# A nanobody against Jeotgalibaca FliT

Target, flagellar protein FliT from Jeotgalibaca: MDERIIRIKEMQKMTANWDGSAAQAQEVISHLKPLVVYLSTMEAVPYSPEEALLLQAIITKQQEMIAVLKVAKAEVATEMRAMNKKEALVKNYLYPRKQPTFVNHHL

Starting nanobody: QVQLVESGGGLVQAGGSLRLSCAASGINIFFFTLAWYRQDPGKQRALVARISPLGSTDYDDSVKGRFTISRDNAKNTVHLQMNSLKPEDTAVYYCNAENELLDEEYWGQGTQVTVSS

Co-folded model of the target and the binder:
Amino acid sequence: MDERIIRIKEMQKMTANWDGSAAQAQEVISHLKPLVVYLSTMEAVPYSPEEALLLQAIITKQQEMIAVLKVAKAEVATEMRAMNKKEALVKNYLYPRKQPTFVNHHL
Amino acid sequence: QVQLVESGGGLVQAGGSLRLSCAASGINIFFFTLAWYRQDPGKQRALVARISPLGSTDYDDSVKGRFTISRDNAKNTVHLQMNSLKPEDTAVYYCNAENELLDEEYWGQGTQVTVSS
């Protein structure tokens, strides 16, 4: 119980100090995961009003961080597609008879 | 072991009401976005209603004003109140719980809702 509020307060501070970057969002989320796992087990004891307010602030920041990460991942995926397209063209020059592995497309 | 168990489905006359319930075990739903999906034969599951951890709701246009999603964090349950039912509401309804932070998603086994004309 006392450890629960202490951990919630620490995590609220980390989310409040987030600089808005995707890199820091990834780091903060990695530290949030253990708390969310702990709190996601079945708990018989309800959250206090103080705990509920802190958790609401944490969830709000978590949603913002996930949104920033989604944008950053989409930008990386676009760059990787461009690189994979170039790699496929080079690979087709070097291995002109390579069979596609489209058997997996039924998965 | 995480389980989502739906109940409250069945056969109802058009214009009637049903209340679907989903009981979660093995997780505390507080941090989860909860949803009801429907599946028609031969089609992909479609979102019907969603409720965020903070209580914000979103509905498919076809059910707005007729269906209400709610969550009871103390009982670890989510509900779908279905009013003014139509034959086109006939489907299997699935409970869903998702947490993007944990990269976790859970599904119930589904409950049949049948609305006769």
């Amino acid at each position: 119980m006392d450890e629960r509020i202490i951990r919630i307060k620490e995590m609220q501070k980390m989310t409040a100090n987030w600089d808005g970057s995707a890199a820091q969002a990834q780091e903060v989320i990695s530290h949030l995961k253990p708390l969310v796992v702990y709190l996601s087990t079945m708990e018989a004891v309800p959250y206090s009003p103080e705990e509920a307010l802190l958790l609401q602030a944490i969830i709000t920041k978590q949603q913002e961080m996930i949104a920033v990460l989604k944008v950053a991942k989409a930008e990386v995926a676009t760059e990787m597609r461009a690189m994979n397209k170039k790699e496929a063209l080079v690979k087709n020059y070097l291995y002109p008879r390579k069979q596609p592995t489209f058997v997996n497309h039924h998965l | 072991q995480v389980q989502l168990v739906e109940s409250g489905g069945g056969l109802v006359q058009a214009g009637g009401s049903l209340r679907l319930s989903c009981a979660a075990s093995g997780i505390n739903i507080f941090f989860f976005t909860l949803a009801w999906y429907r599946q028609d034969p031969g089609k992909q599951r479609a979102l019907v209603a969603r409720i965020s951890p903070l209580g914000s709701t979103d509905y498919d246009d076809s059910v707005k004003g007729r269906f209400t999603i709610s969550r009871d964090n103390a009982k670890n349950t989510v509900h779908l109140q279905m009013n003014s039912l139509k034959p086109e509401d006939t489907a299997v309804y699935y409970c869903n719980a998702e947490n993007e932070l944990l990269d976790e998603e859970y599904w119930g086994q589904g409950t049949q809702v049948t609305v006769s004309s």

## The site

The site on FliT is mostly helical. At the start, binder F31 in CDR1 lies against target V36, L39, L55 and I59, while binder F30 meets target Y47, L55 and I59. Binder N28 forms a backbone-to-backbone hydrogen bond with target S40. In CDR2, P53 and L54 both touch target I59, and L54 also reaches Q56. In CDR3, L101 contacts target I29, K33, V36 and Q62, and L102 rests on target K33, V36 and V37.

Residues are numbered sequentially along each chain, without an antibody scheme. All structures and binding effects here are computed, not measured. Each mutant is built on and compared with the baseline, the best design up to that point. Mutations always refer to the binder.

## CDR1 and the leucines of CDR2 and CDR3

With I27N+F31I+L101M, predicted affinity is lower. The mutant has no reliable pose, so only the old contacts offer clues. Binder I27 just grazes target S40 and M42, whereas F31 and L101 flank target V36. A smaller isoleucine and a more flexible methionine may cover that surface less well.

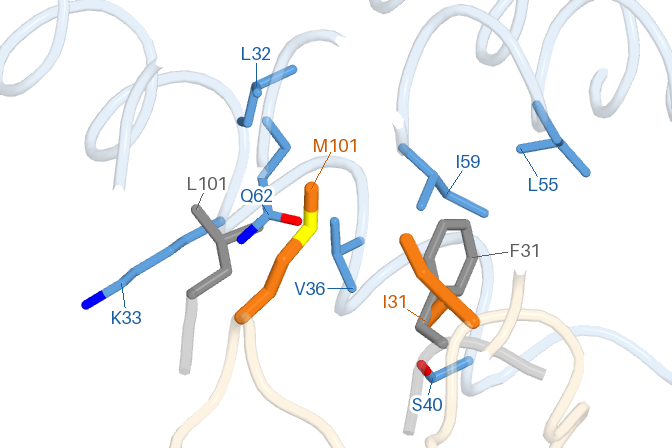
L101M and F31I near target K33, V36, L55 and I59, with old side chains gray, new ones orange and target residues blue. These views use one predicted model apiece and draw its polar contacts as dashes; only those that persist from model to model count as bonds in the text.

I27R+F31N+L54K also lowers predicted affinity and leaves the placement uncertain. All three mutations swap hydrophobic side chains for polar or charged ones. Binder N31 and K54 would face the area around target I59, where shedding their water probably brings little in return.

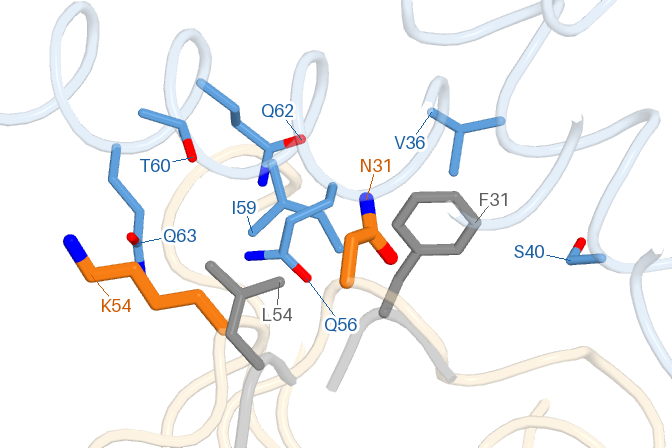
F31N and L54K with target V36, Q56 and I59.

For N28S+F30Y+E100H, predicted affinity falls, and no dependable complex emerges. Serine can in principle keep the backbone bond to target S40, and tyrosine retains a ring for target Y47. Histidine removes a negative charge at the edge of target I66 and K70. This mutant alone cannot show which change matters.

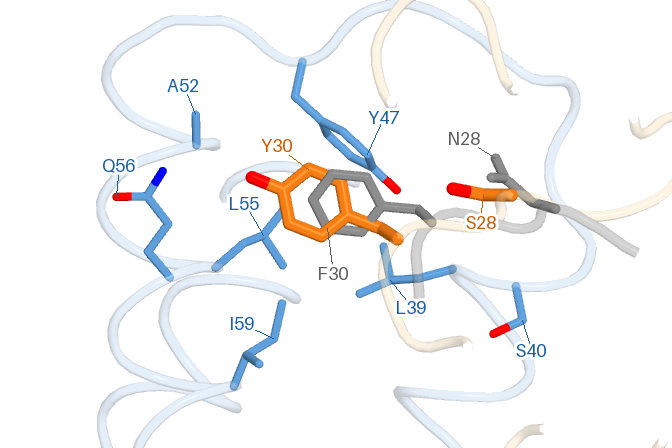
N28S and F30Y with target S40, Y47 and L55.

L54Y+L101M+L102F has lower predicted affinity. It replaces the binder leucine beside target Q56 and I59 and the pair over target K33 and V36. The new side chains are largely nonpolar, so the poorly defined pose may reflect a mismatch of shape.

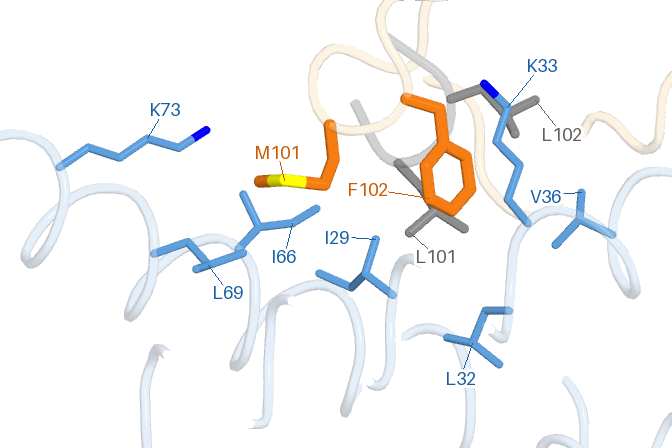
L101M and L102F with target I29, L32, K33 and V36.

Predicted affinity drops with I27A+F31P+L102G, whose position on FliT is unresolved. Proline takes away the ring facing target L39 and L55 and constrains the CDR1 backbone. Glycine leaves no side chain to cover target V36 and V37. Both would be expected to bury less hydrophobic surface.

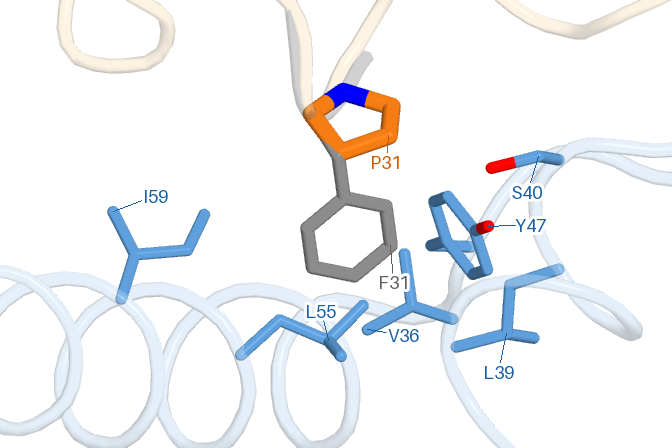
F31P, laid onto the baseline pose, with target V36, L39, L55 and I59.

F30L+F31N+L101M likewise gives lower predicted affinity, without a trustworthy pose. CDR1 loses both rings that cover target L55 and I59, plausibly weakening its hold there. L101M has now appeared in three unfavorable mutants, but always alongside other interface changes.

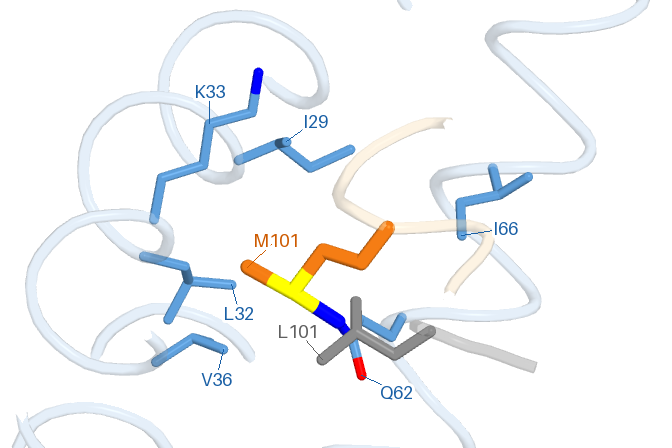
L101M with target I29, K33, V36 and Q62.

## The surface around target I59

With F32Y+P53F+L54V, predicted affinity is lower and the binding mode is unclear. Binder F32 only brushes target S40, while P53 and L54 sit directly against target I59. Exchanging a rigid proline for a bulky ring and shortening its neighbor may distort how CDR2 meets the helix.

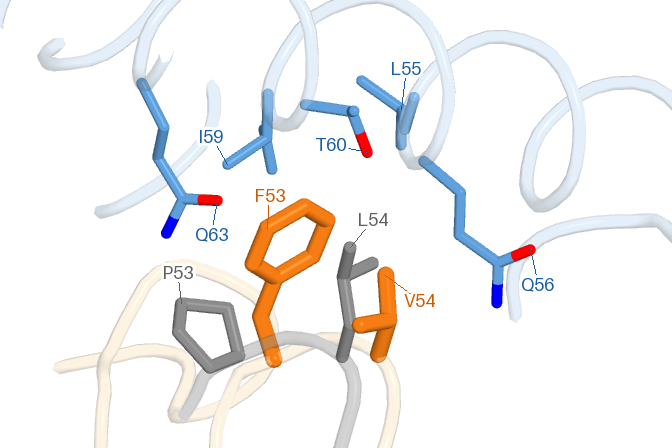
P53F and L54V with target Q56, I59 and T60.

F30I+F31H+L101I reduces predicted affinity and yields no settled pose. Histidine keeps a ring at binder position 31, but a smaller, more polar one, facing target V36, L39, L55 and I59. The isoleucines branch close to the backbone and may not reproduce the old fit against target Y47 and V36.

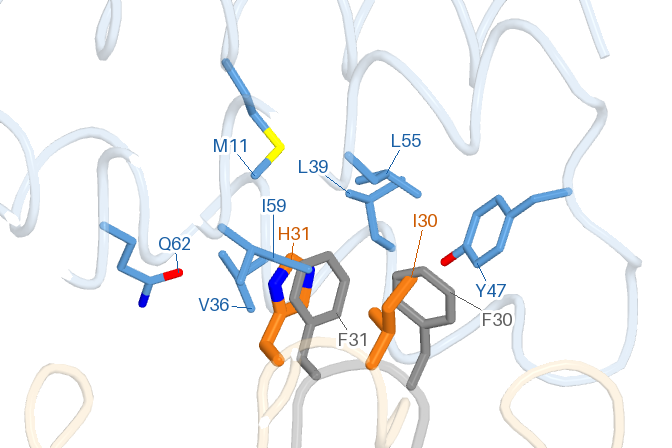
F31H and F30I with target V36, L39, Y47, L55 and I59.

Predicted affinity is also lower for N28Y+F31A+L101P, which cannot be placed reliably. Tyrosine adds bulk where the binder backbone approaches target S40. Alanine removes the ring next to target I59, and proline shortens and stiffens the CDR3 contact with target I29 and K33. Any of these could contribute.

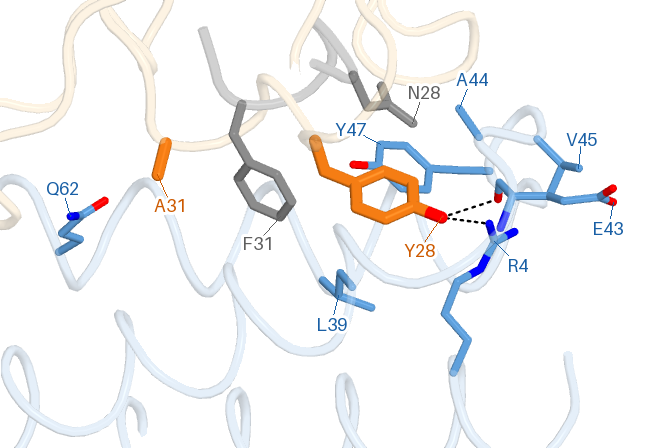
N28Y and F31A with target L39, E43, Y47 and Q62.

## CDR1 beside target S40 and Y47

N28S+F30Y+D103E has higher predicted affinity and becomes the baseline. Binder S28 keeps a backbone hydrogen bond to target S40, and Y30 covers target Y47, L55 and I59 as phenylalanine did. Position 103 has no lasting target contact before or after. The pose shifts, bringing binder L54 against target T60 and moving L101 off target V36.

The same CDR1 mutations accompanied E100H earlier. The comparison suggests that losing binder E100 is costly, that D103E helps indirectly, or both.

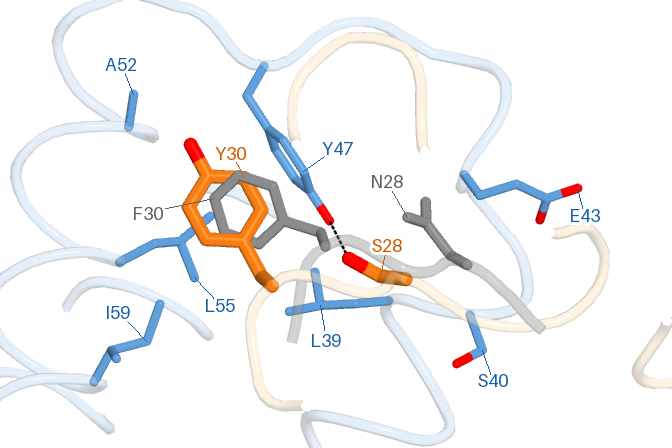
N28S and F30Y with target S40, Y47, L55 and I59.

For F31Y+P53W+L102Y, predicted affinity is much lower, with no credible pose. In this baseline, binder F31 nestles among target L32, V36, L39, L55, I58 and I59 and makes a backbone hydrogen bond with target Q62. A hydroxyl may be hard to accommodate in such nonpolar surroundings. The larger rings at positions 53 and 102 could also crowd target I59 and Q63, and K33 and V36, respectively.

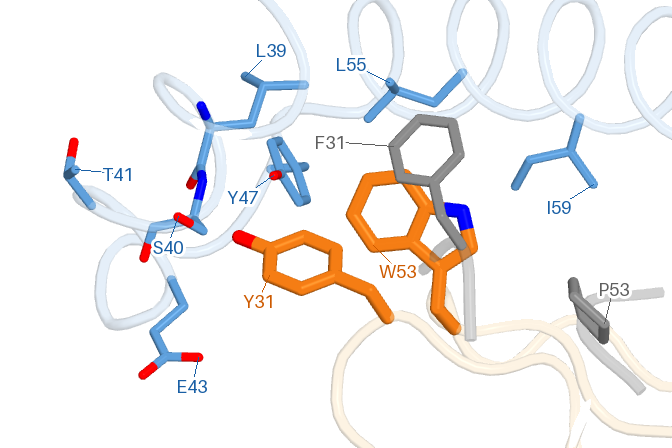
F31Y and P53W with target L39, S40, Y47, L55 and I59.

I27E+S52T+T57I gives much higher predicted affinity, and all three mutations carry forward. Binder I27 only skimmed target S40 and E43, whereas E27 rests against target S40 and T41, a polar edge that plausibly suits glutamate. Positions 52 and 57 make no consistent target contact in either form, though they might influence the shape of CDR2.

Elsewhere, binder E100 gains contact with target I66, and L101 with target L32. Binder L54 trades target T60 for Q56, and Y30 leaves target I59. The gain may come from this reseating and cannot be assigned to one mutation.

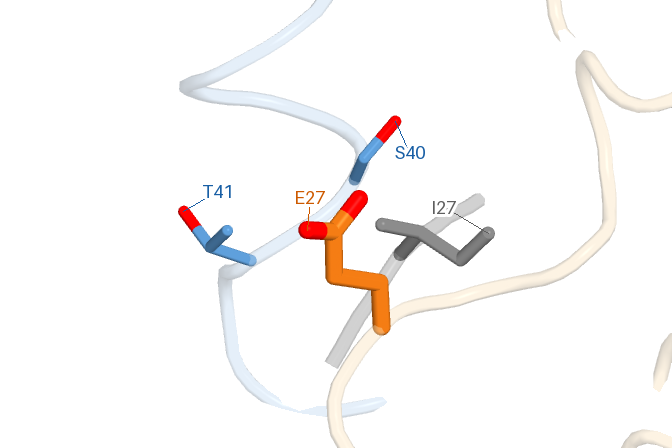
I27E with target S40 and T41.

## CDR3 and the surrounding loop positions

Y30F+G55N+L101F sharply lowers predicted affinity and leaves the complex ill defined. Baseline L101 fits among target I29, L32, K33, V36, Q62 and I66, where a rigid ring may be too large. Y30F removes the hydroxyl from the ring beside target Y47 and L55. Binder G55 has no stable target contact, but replacing it could restrict the CDR2 turn.

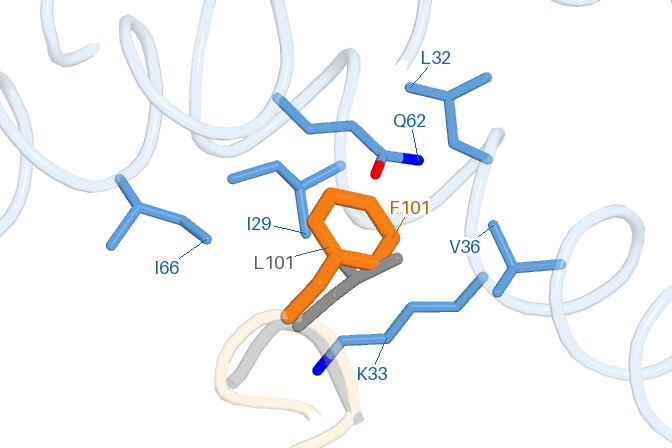
L101F with target I29, L32, K33, V36, Q62 and I66.

Predicted affinity is far lower for S28T+F31Y+E100Q, again without a reliable pose. Baseline E100 lies against target I66 and forms a salt bridge with target K70, which neutral glutamine cannot preserve. Threonine adds a methyl group near the backbone bond to target S40, and tyrosine again brings a hydroxyl to the hydrophobic patch. Their effects cannot be separated.

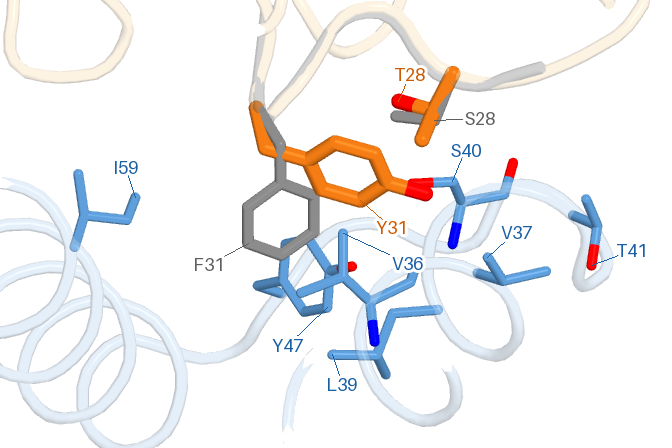
F31Y and S28T, laid onto the baseline pose, with target V36, L39, S40 and I59.

L34M+E98D+E104V raises predicted affinity and becomes the baseline. None of these binder positions contacts FliT consistently before or after, so the contacts do not explain the gain. An indirect effect on loop shape or overall charge is possible.

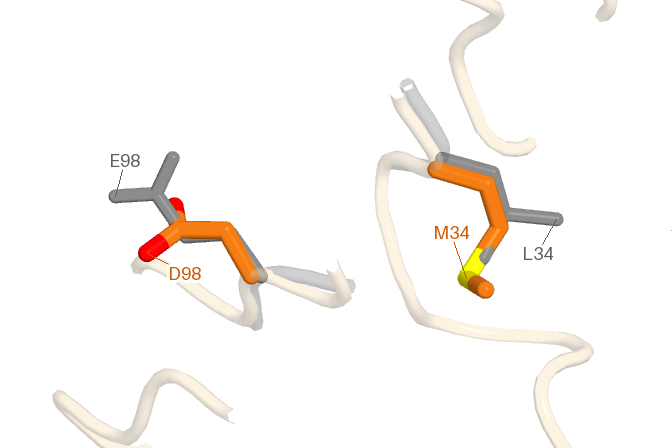
L34M and E98D, with no target residue close enough to be drawn.

With G26S+L54V+L101K, predicted affinity is much lower and the pose is indeterminate. Lysine would put a positive charge among target I29, L32, V36 and I66, close to the like charge of target K33. Valine shortens the binder's reach toward target Q56 and I59. Binder G26 has no regular target contact, so any effect there is probably indirect.

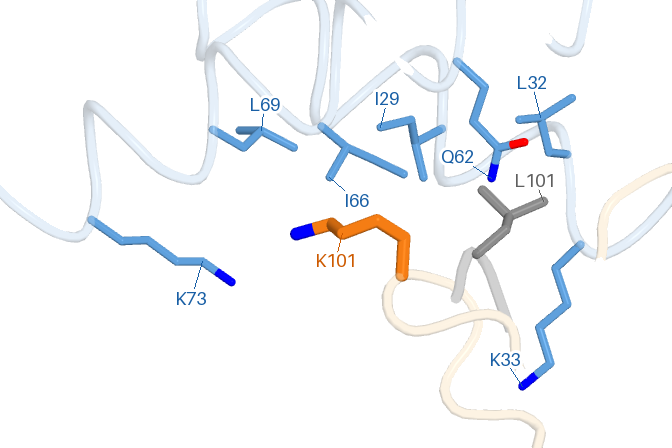
L101K with target I29, L32, K33, Q62 and I66.

## The final complex

The best design is I27E+N28S+F30Y+L34M+S52T+T57I+E98D+D103E+E104V. Its predicted affinity is much higher than that of the starting nanobody, and its interface is modelled with confidence.

Final nanobody: QVQLVESGGGLVQAGGSLRLSCAASGESIYFFTMAWYRQDPGKQRALVARITPLGSIDYDDSVKGRFTISRDNAKNTVHLQMNSLKPEDTAVYYCNADNELLEVEYWGQGTQVTVSS

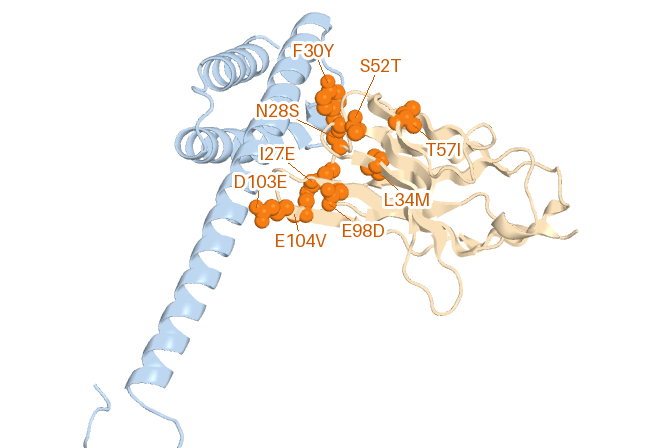
The whole final complex, with the target pale blue, the binder pale orange and side chains that differ from the start as orange spheres.

## What FliT wants from a binder

The predictions favor a hydrophobic center with closely matched shapes. Binder F31 covers target V36, L39, L55 and I59, and L101 fits among target I29, L32, K33, V36, Q62 and I66. Binder L102 covers target K33, V36 and V37, and L54 meets target Q56 and I59. Every mutant that changes one of these positions has lower predicted affinity, although none changes one in isolation.

Around that center, the predictions favor an aromatic ring at binder position 30 against target Y47 and L55, and a small residue at 28 whose backbone bonds to target S40. They also favor an acidic side chain at 100 to pair with target K70. Glutamate at 27 belongs to the largest predicted gain, though it is not among the main contacts of the final model.

The changes to avoid, on this evidence, are polar or smaller residues at binder position 31, charge or altered shape at the three leucines, large rings in place of P53, and loss of the charge at 100. Predicted gains come from mutants that keep the hydrophobic center and vary its rim or positions away from the target.